# Substitutions in a minibinder against the BRCT domain of rice DNA polymerase lambda

The surface covered by the binder lay on the BRCT domain of DNA polymerase lambda from Oryza sativa subsp. japonica. It consisted mainly of short helical segments presenting leucine and alanine side chains, bordered by charged residues and a histidine. All structures and binding effects described here were predicted by computation, and none was measured in the laboratory.

Target sequence: DPDGMFRGVSAFVVPHAVQSRRLEVWKQRLAQMGGRVQEKLAAKGGGGAVTHVLAADAKALLRELDAAWLHRFRGSVVSFEWLEECLKSGERLPEHKFAI

Starting sequence of the 66-residue binder: MEEELKAVFDSDTVDEALVNIDVLLAVVARRDAEGDKISQAFKNAVAALKREMQREKAELRRMGLN

Predicted structure:
């Protein structure tokens, strides 16, 4: 959906500390509303295609992601609250308010 | 920095984890000062991890655990 509220969002969803069913629902909602879900990160040199990393908290983020990858990442790193609040409001909310 | 982060997660106590987080933060600050640009996302994540561990320490102290 080119006019969906997640148009231009390419997200990697960190699975640590989140139930599988809930992850699936979030990924499906992202995709339904114009976003792209990346299932793997490029092993080398940060996320060229990825614009957003979503995680439960800093512990989950730092356990799951390669520190070298994260060192180079310049996109948004947000908690799942960003996604939840966007879905509740029906509009894409400012990422910086939900930054990890 | 990977070694320092591993030490945080390998810590046996919250106090040890906080010491290791401070070591990691010092390494990040040194590399940043040397012009080796560390992403803001990584710096934010380490700071957030420290806050998460400080909350855990406060909770353990309130419950009377060491």
């Amino acid at each position: 959906d080119p006019d969906g509220m997640f148009r231009g969002v390419s997200a990697f969803v960190v699975p640590h500390a989140v139930q599988s069913r809930r992850l699936e629902v979030w990924k499906q909602r992202l995709a339904q509303m114009g976003g792209r879900v990346q299932e793997k990160l490029a092993a080398k040199g940060g996320g060229g295609a990825v614009t957003h990393v979503l995680a439960a908290d800093a512990k989950a983020l730092l356990r799951e992601l390669d520190a070298a990858w994260l060192h180079r990442f310049r996109g948004s790193v947000v908690s799942f609250e960003w996604l939840e609040e966007c879905l509740k409001s029906g509009e894409r909310l400012p990422e910086h308010k939900f930054a990890i | 920095m990977e070694e320092e982060l591993k030490a945080v997660f390998d810590s046996d106590t919250v106090d040890e984890a906080l010491v290791n987080i401070d070591v990691l933060l010092a390494v990040v600050a040194r590399r940043d000062a040397e012009g080796d640009k560390i992403s803001q996302a990584f710096k934010n994540a380490v700071a957030a991890l420290k806050r998460e561990m400080q909350r855990e320490k406060a909770e353990l102290r309130r419950m009377g655990l060491n």

Target Leu62, Ala67 and Leu70 formed a nonpolar patch, with Asp57, Ala58 and Lys59 at one edge and His71 at another. The binder met this surface with helix 1, helix 3 and the loop preceding helix 3. Each step altered the best design so far, termed the incumbent, and was judged against it.

## The first turns of helix 3 and the nonpolar patch

In step 1, N44F was predicted to be strongly deleterious. Binder Asn44 had only grazed target Ile100, yet with phenylalanine there the complex could not be modelled reliably. So marginal a contact did not account for the size of the effect.

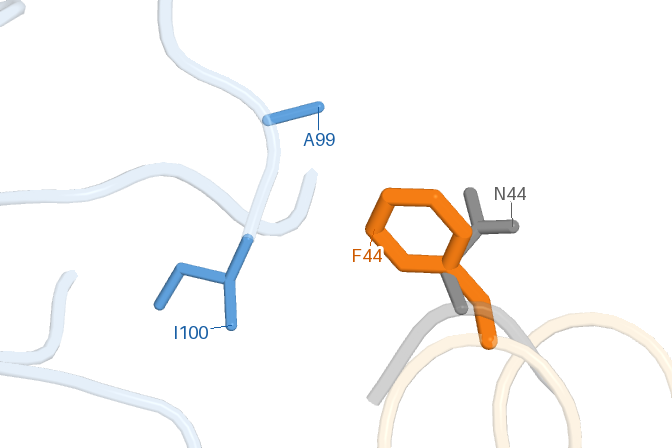
The N44F site with target Ala99 and Ile100, showing the old side chain in gray, the new one in orange and target residues in blue. Dashes in these pictures mark polar contacts in a single prediction; some don't hold up in repeat predictions, and the text doesn't count them.

Step 2, F42I, gave a large predicted loss. Binder Phe42 had rested against target Leu62, Ala67 and Leu70, whereas the isoleucine variant had no dependable placement on the target. Both residues are hydrophobic, which suggested that shape mattered: isoleucine is shorter and branches at the beta carbon, close to the helix backbone.

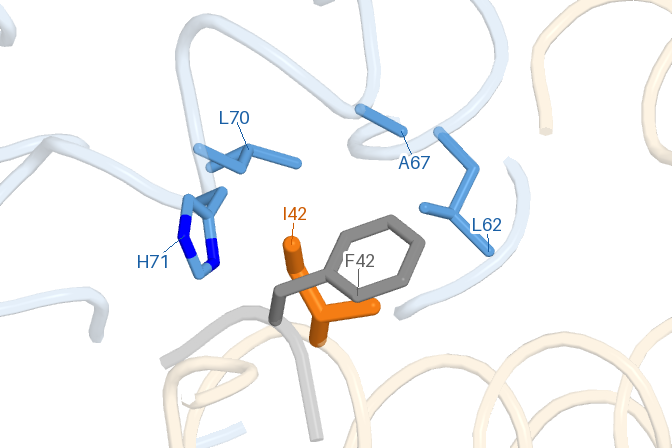
F42I beside target Leu62, Ala67, Leu70 and His71.

The pair F9L/F42L in step 3 was predicted to improve binding and became the incumbent. Binder Leu9 kept the contact with target Arg63 but gave up Leu62, while binder Leu42 retained target Ala67 and Leu70 and exchanged Leu62 for His71. Binder Met1 also reached target Ala67, and binder Glu2 gained a contact with target Asp66 and a hydrogen bond to the Ala67 backbone. Smaller side chains may have let helix 1 settle closer, although this step could not apportion the credit.

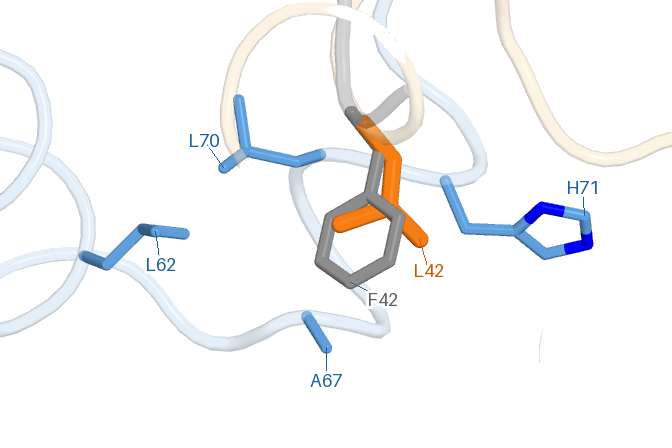
F42L with target Leu62, Ala67, Leu70 and His71.

N44Q, in step 4, was predicted to impair binding severely. Glutamine brushed target Ile100 as lightly as asparagine had, but binder Leu9 lost target Arg63 and binder Leu49 lost target Ala58. Both larger replacements for Asn44 had thus fared badly, perhaps through an indirect effect on how the binder was seated.

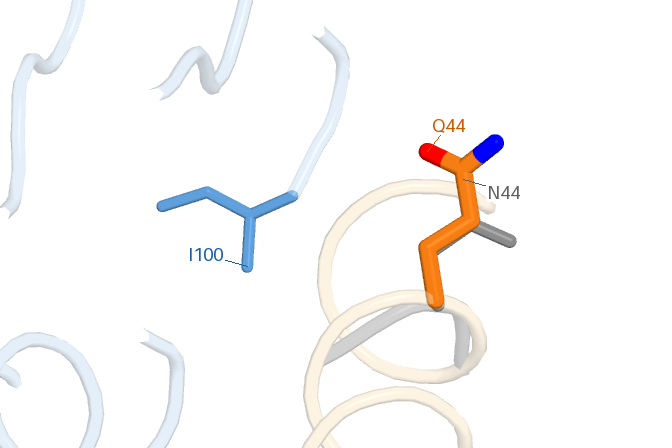
N44Q next to target Ile100.

Step 5 introduced Q40D, a predicted gain that was carried forward. Neither residue held a persistent contact with the target, so the interface offered no direct explanation. Binder position 40 lay at the start of helix 3, where a negative charge can interact favorably with the helix dipole, and local stabilization was one possible cause.

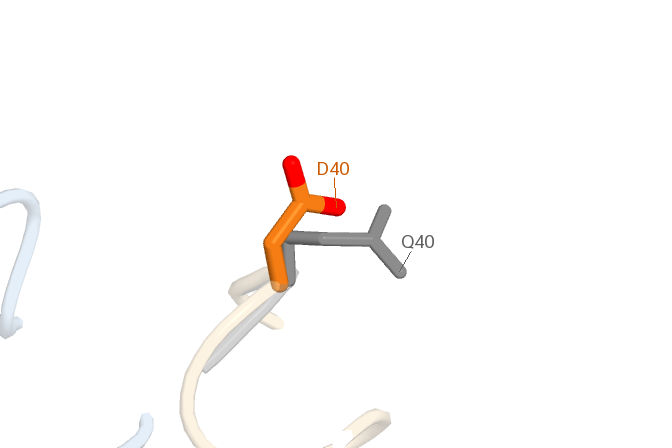
Q40D on the binder, with no target residue near enough to be drawn.

In step 6, L9F/L42V was predicted to be very harmful. The two binder leucines had between them contacted target Arg63, Ala67, Leu70 and His71, and the variant yielded no trustworthy bound arrangement. Valine shares the beta branching of isoleucine and may have fitted the patch poorly, but its effect could not be separated from that of restoring binder Phe9.

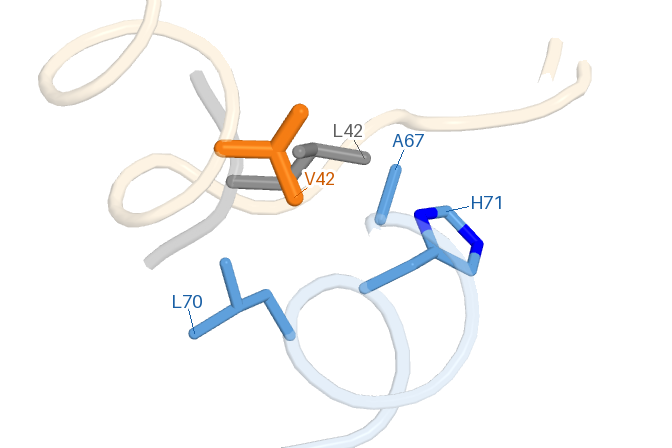
L42V facing target Ala67, Leu70 and His71.

L42Y alone, in step 7, was predicted to be deleterious. Tyrosine contacted target Leu62, Ala67 and Leu70, as the original phenylalanine had, and gave up the contact that leucine made with His71. Binder Met1 and Glu2 both lost their hold on target Ala67, including the hydrogen bond from Glu2. An aromatic ring here may have propped the binder's amino terminus away from the target.

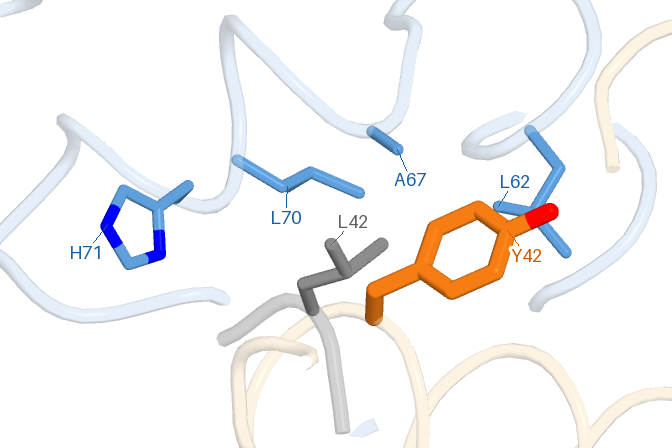
L42Y among target Leu62, Ala67, Leu70 and His71.

## The nonpolar patch and its charged borders

Step 8, E52W, produced a large predicted loss. Binder Glu52 had lain against target Asp57 and Ala58 and formed hydrogen bonds to the backbone of Ala58 and Lys59, at the start of a target helix. With tryptophan, the binder's position became uncertain. The carboxylate probably capped exposed backbone amides, a role that an indole cannot fill and that apparently outweighed repulsion from target Asp57.

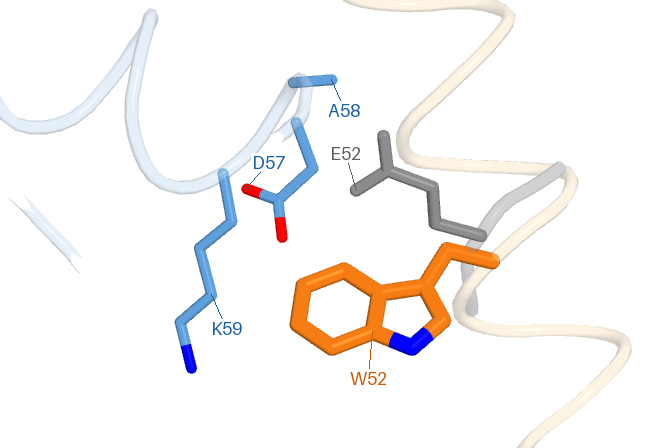
E52W with target Asp57, Ala58 and Lys59.

K37D/L42F was predicted to impair binding in step 9. Binder Lys37, in the loop, had scarcely met target His71, whereas Asp37 formed a hydrogen bond to it through its own backbone and a salt bridge with target Arg74. Binder Phe42 traded target His71 for Leu62. Meanwhile, binder Met1 lost target Ala67 and binder Ser39 lost its hydrogen bond to the His71 backbone. The new polar contacts evidently did not offset the costs of the pair.

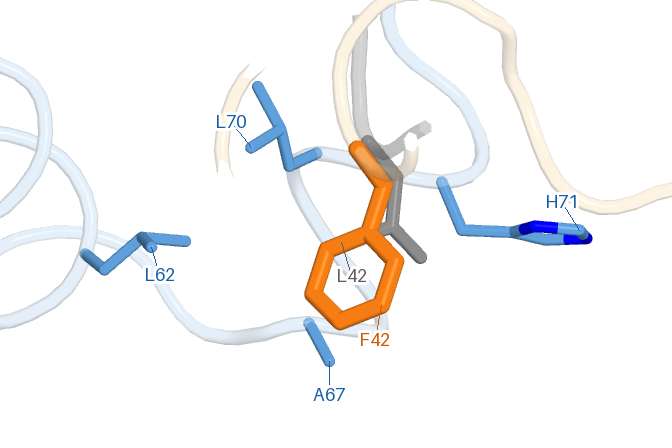
L42F against target Leu62, Ala67, Leu70 and His71.

Step 10 combined L42I/E52D and was predicted to be strongly deleterious. Binder Ile42 touched the same target residues as leucine, but Asp52 lost the packing and backbone hydrogen bonds of glutamate while remaining near the like charge of target Asp57. Binder Met1 and Glu2 also parted from target Ala67. Aspartate, one methylene shorter, seemed to keep the repulsion without reaching the backbone, although isoleucine had fared badly in step 2 and could share the blame.

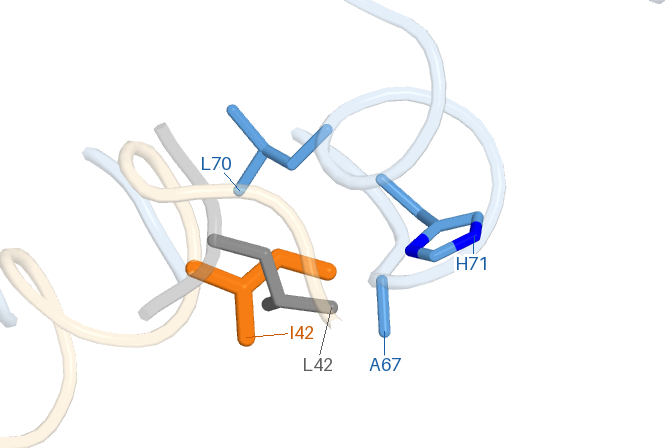
L42I beside target Ala67, Leu70 and His71.

The charge reversal E52K in step 11 brought another large predicted loss. Although opposite in charge to target Asp57, lysine made no lasting contact with the target. Binder Ala48 lost target Ile100 and binder Leu49 lost target Lys59, while binder Leu9 gained target Leu62. A lysine side chain cannot accept hydrogen bonds from backbone amides, so the result supported the capping role inferred for glutamate.

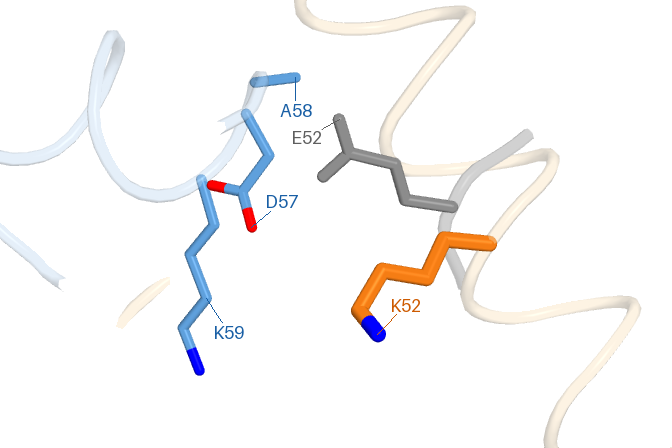
E52K near target Asp57, Ala58 and Lys59.

In step 12, L42F by itself was predicted to be harmful. Phenylalanine again contacted target Leu62 in place of His71, and binder Met1 again lost target Ala67. This isolated a preference for leucine at position 42 in the incumbent, possibly because a ring displaced the amino terminus. It also showed that L42F could have sufficed for the predicted loss in step 9.

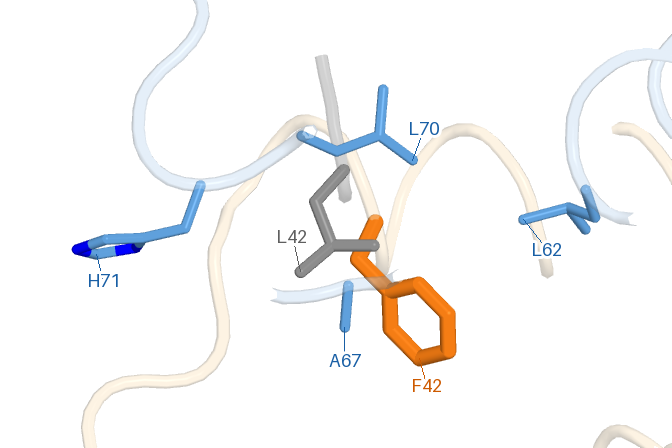
The L42F site and target Leu62, Ala67, Leu70 and His71.

## The amino terminus, the loop and the length of helix 3

M1R, in step 13, was predicted to impair binding greatly. Arginine preserved the contact of methionine with target Ala67, but the neighboring binder Glu2 no longer lay against that residue. A charged group may have suited this spot less well than a nonpolar one, though the small change in contacts explained the outcome only in part.

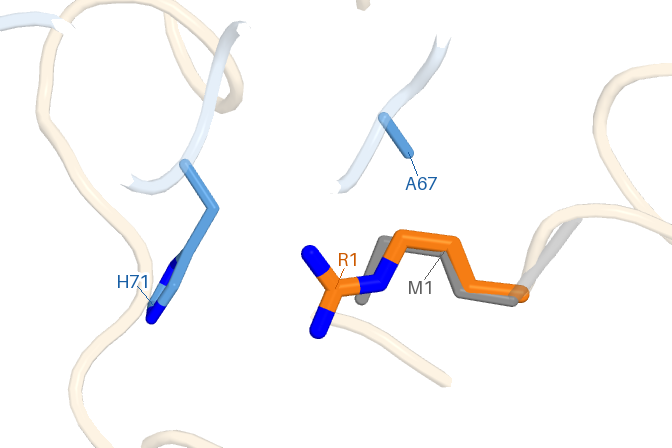
M1R with target Ala67 and His71.

A large predicted loss followed A48M/L49S in step 14. Binder Ala48 had sat against target Ile100, and binder Leu49 against target Ala58, Lys59 and Leu62. The variant could not be placed on the target with any assurance. Methionine may have crowded Ile100, serine may have left nonpolar surface uncovered, or both.

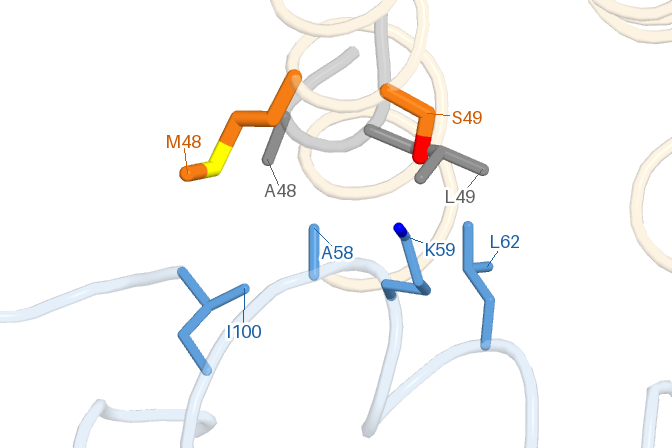
A48M/L49S alongside target Ala58, Lys59, Leu62 and Ile100.

Step 15, S39M/L49W, was predicted to be highly deleterious. The hydroxyl of binder Ser39 had formed hydrogen bonds to the backbone of target Leu70 and His71, which methionine could not be expected to reproduce. Tryptophan also added considerable bulk where binder Leu49 had met target Ala58, Lys59 and Leu62. No well-defined complex emerged, and either substitution could have been responsible.

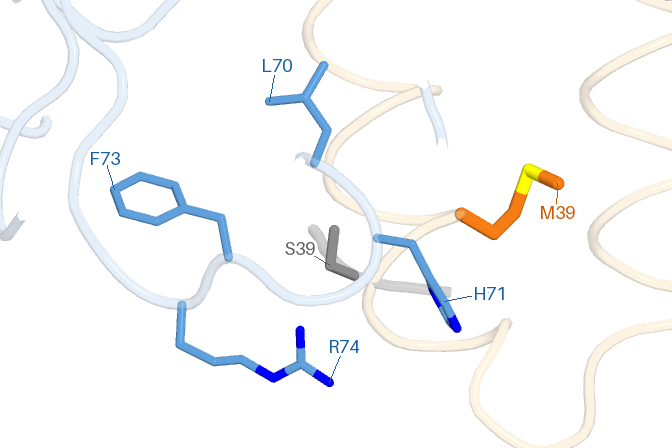
S39M, with the variant superimposed on the earlier design's pose, near target Leu70, His71, Phe73 and Arg74.

In step 16, A41Y was predicted to be very harmful. Binder Ala41 had only skimmed target Leu70, Phe73 and Val77. Tyrosine pressed against target Phe73, Arg74 and Val77 and formed a hydrogen bond to the Gly75 backbone. However, binder Ser39 lost its bond to the target His71 backbone, binder Leu42 lost His71, and binder Ala48 lost target Ile100. The ring appeared to gain its own contacts by levering helix 3 out of position.

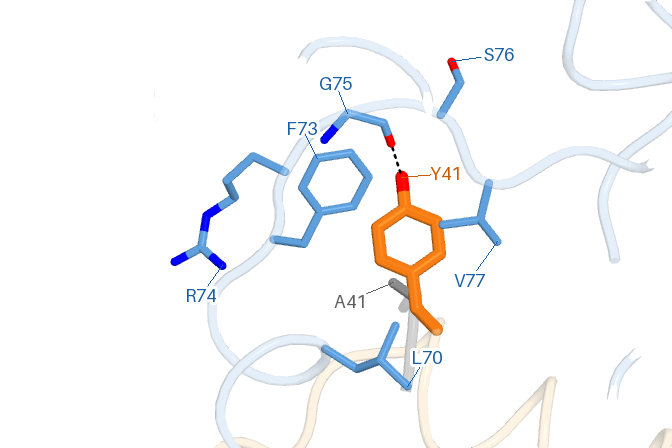
A41Y with target Leu70, Phe73, Arg74, Gly75, Ser76 and Val77.

M53L, in step 17, was predicted to be beneficial and was retained. Neither methionine nor leucine at this helix 3 position engaged the target consistently, leaving the result unexplained by contacts. Leucine is less flexible and may have steadied the helix beside binder Glu52.

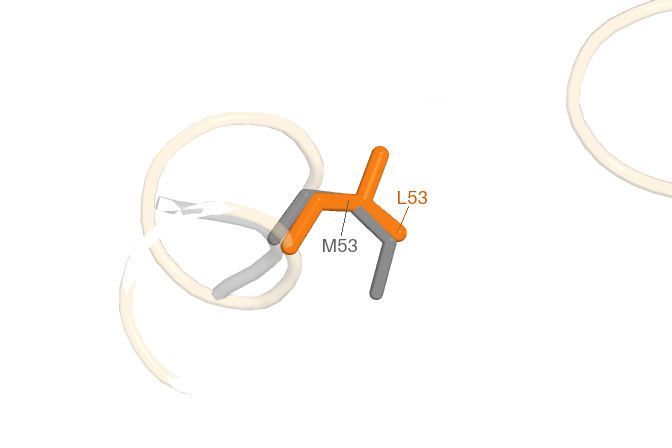
M53L on the binder, with no target residue close enough to appear.

## The interface as a whole

The best design of the series carried F9L/Q40D/F42L/M53L. It represented a large predicted gain over the starting design, and its interface was modelled with confidence.

Final sequence: MEEELKAVLDSDTVDEALVNIDVLLAVVARRDAEGDKISDALKNAVAALKRELQREKAELRRMGLN

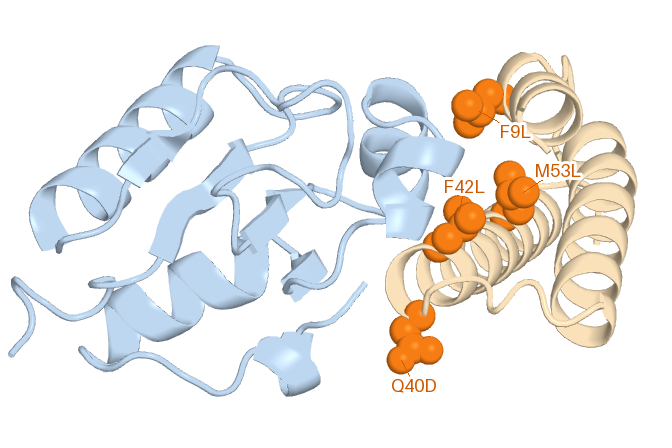
The whole final complex, with the target in pale blue, the binder in pale orange and the side chains that differ from the start as orange spheres.

The predictions favored moderately sized aliphatic side chains over the target's nonpolar patch. At binder position 42, leucine against target Ala67, Leu70 and His71 was preferred to aromatic rings, and every variant with a beta-branched residue there fared badly. Binder Leu5, Ala45 and Leu49 covered target Leu62, binder Leu9 met target Arg63, and binder Ala48 met target Ile100, although none of these positions was varied alone.

Around the patch, the predictions favored polar side chains that reached the target backbone. The clearest case was binder Glu52, with the length and acceptor chemistry to engage target Ala58 and Lys59. Binder Ser39 similarly engaged target Leu70 and His71, and binder Glu2 engaged target Ala67 and Ala68. At the margins of the interface, the preferred binder residues were Met1, Asp40, a small Ala41, Asn44 and Leu53. The predictions disfavored positive charge at positions 1 and 52, added bulk at positions 41 and 44, and new contacts made at the expense of those with target Ala67 and His71.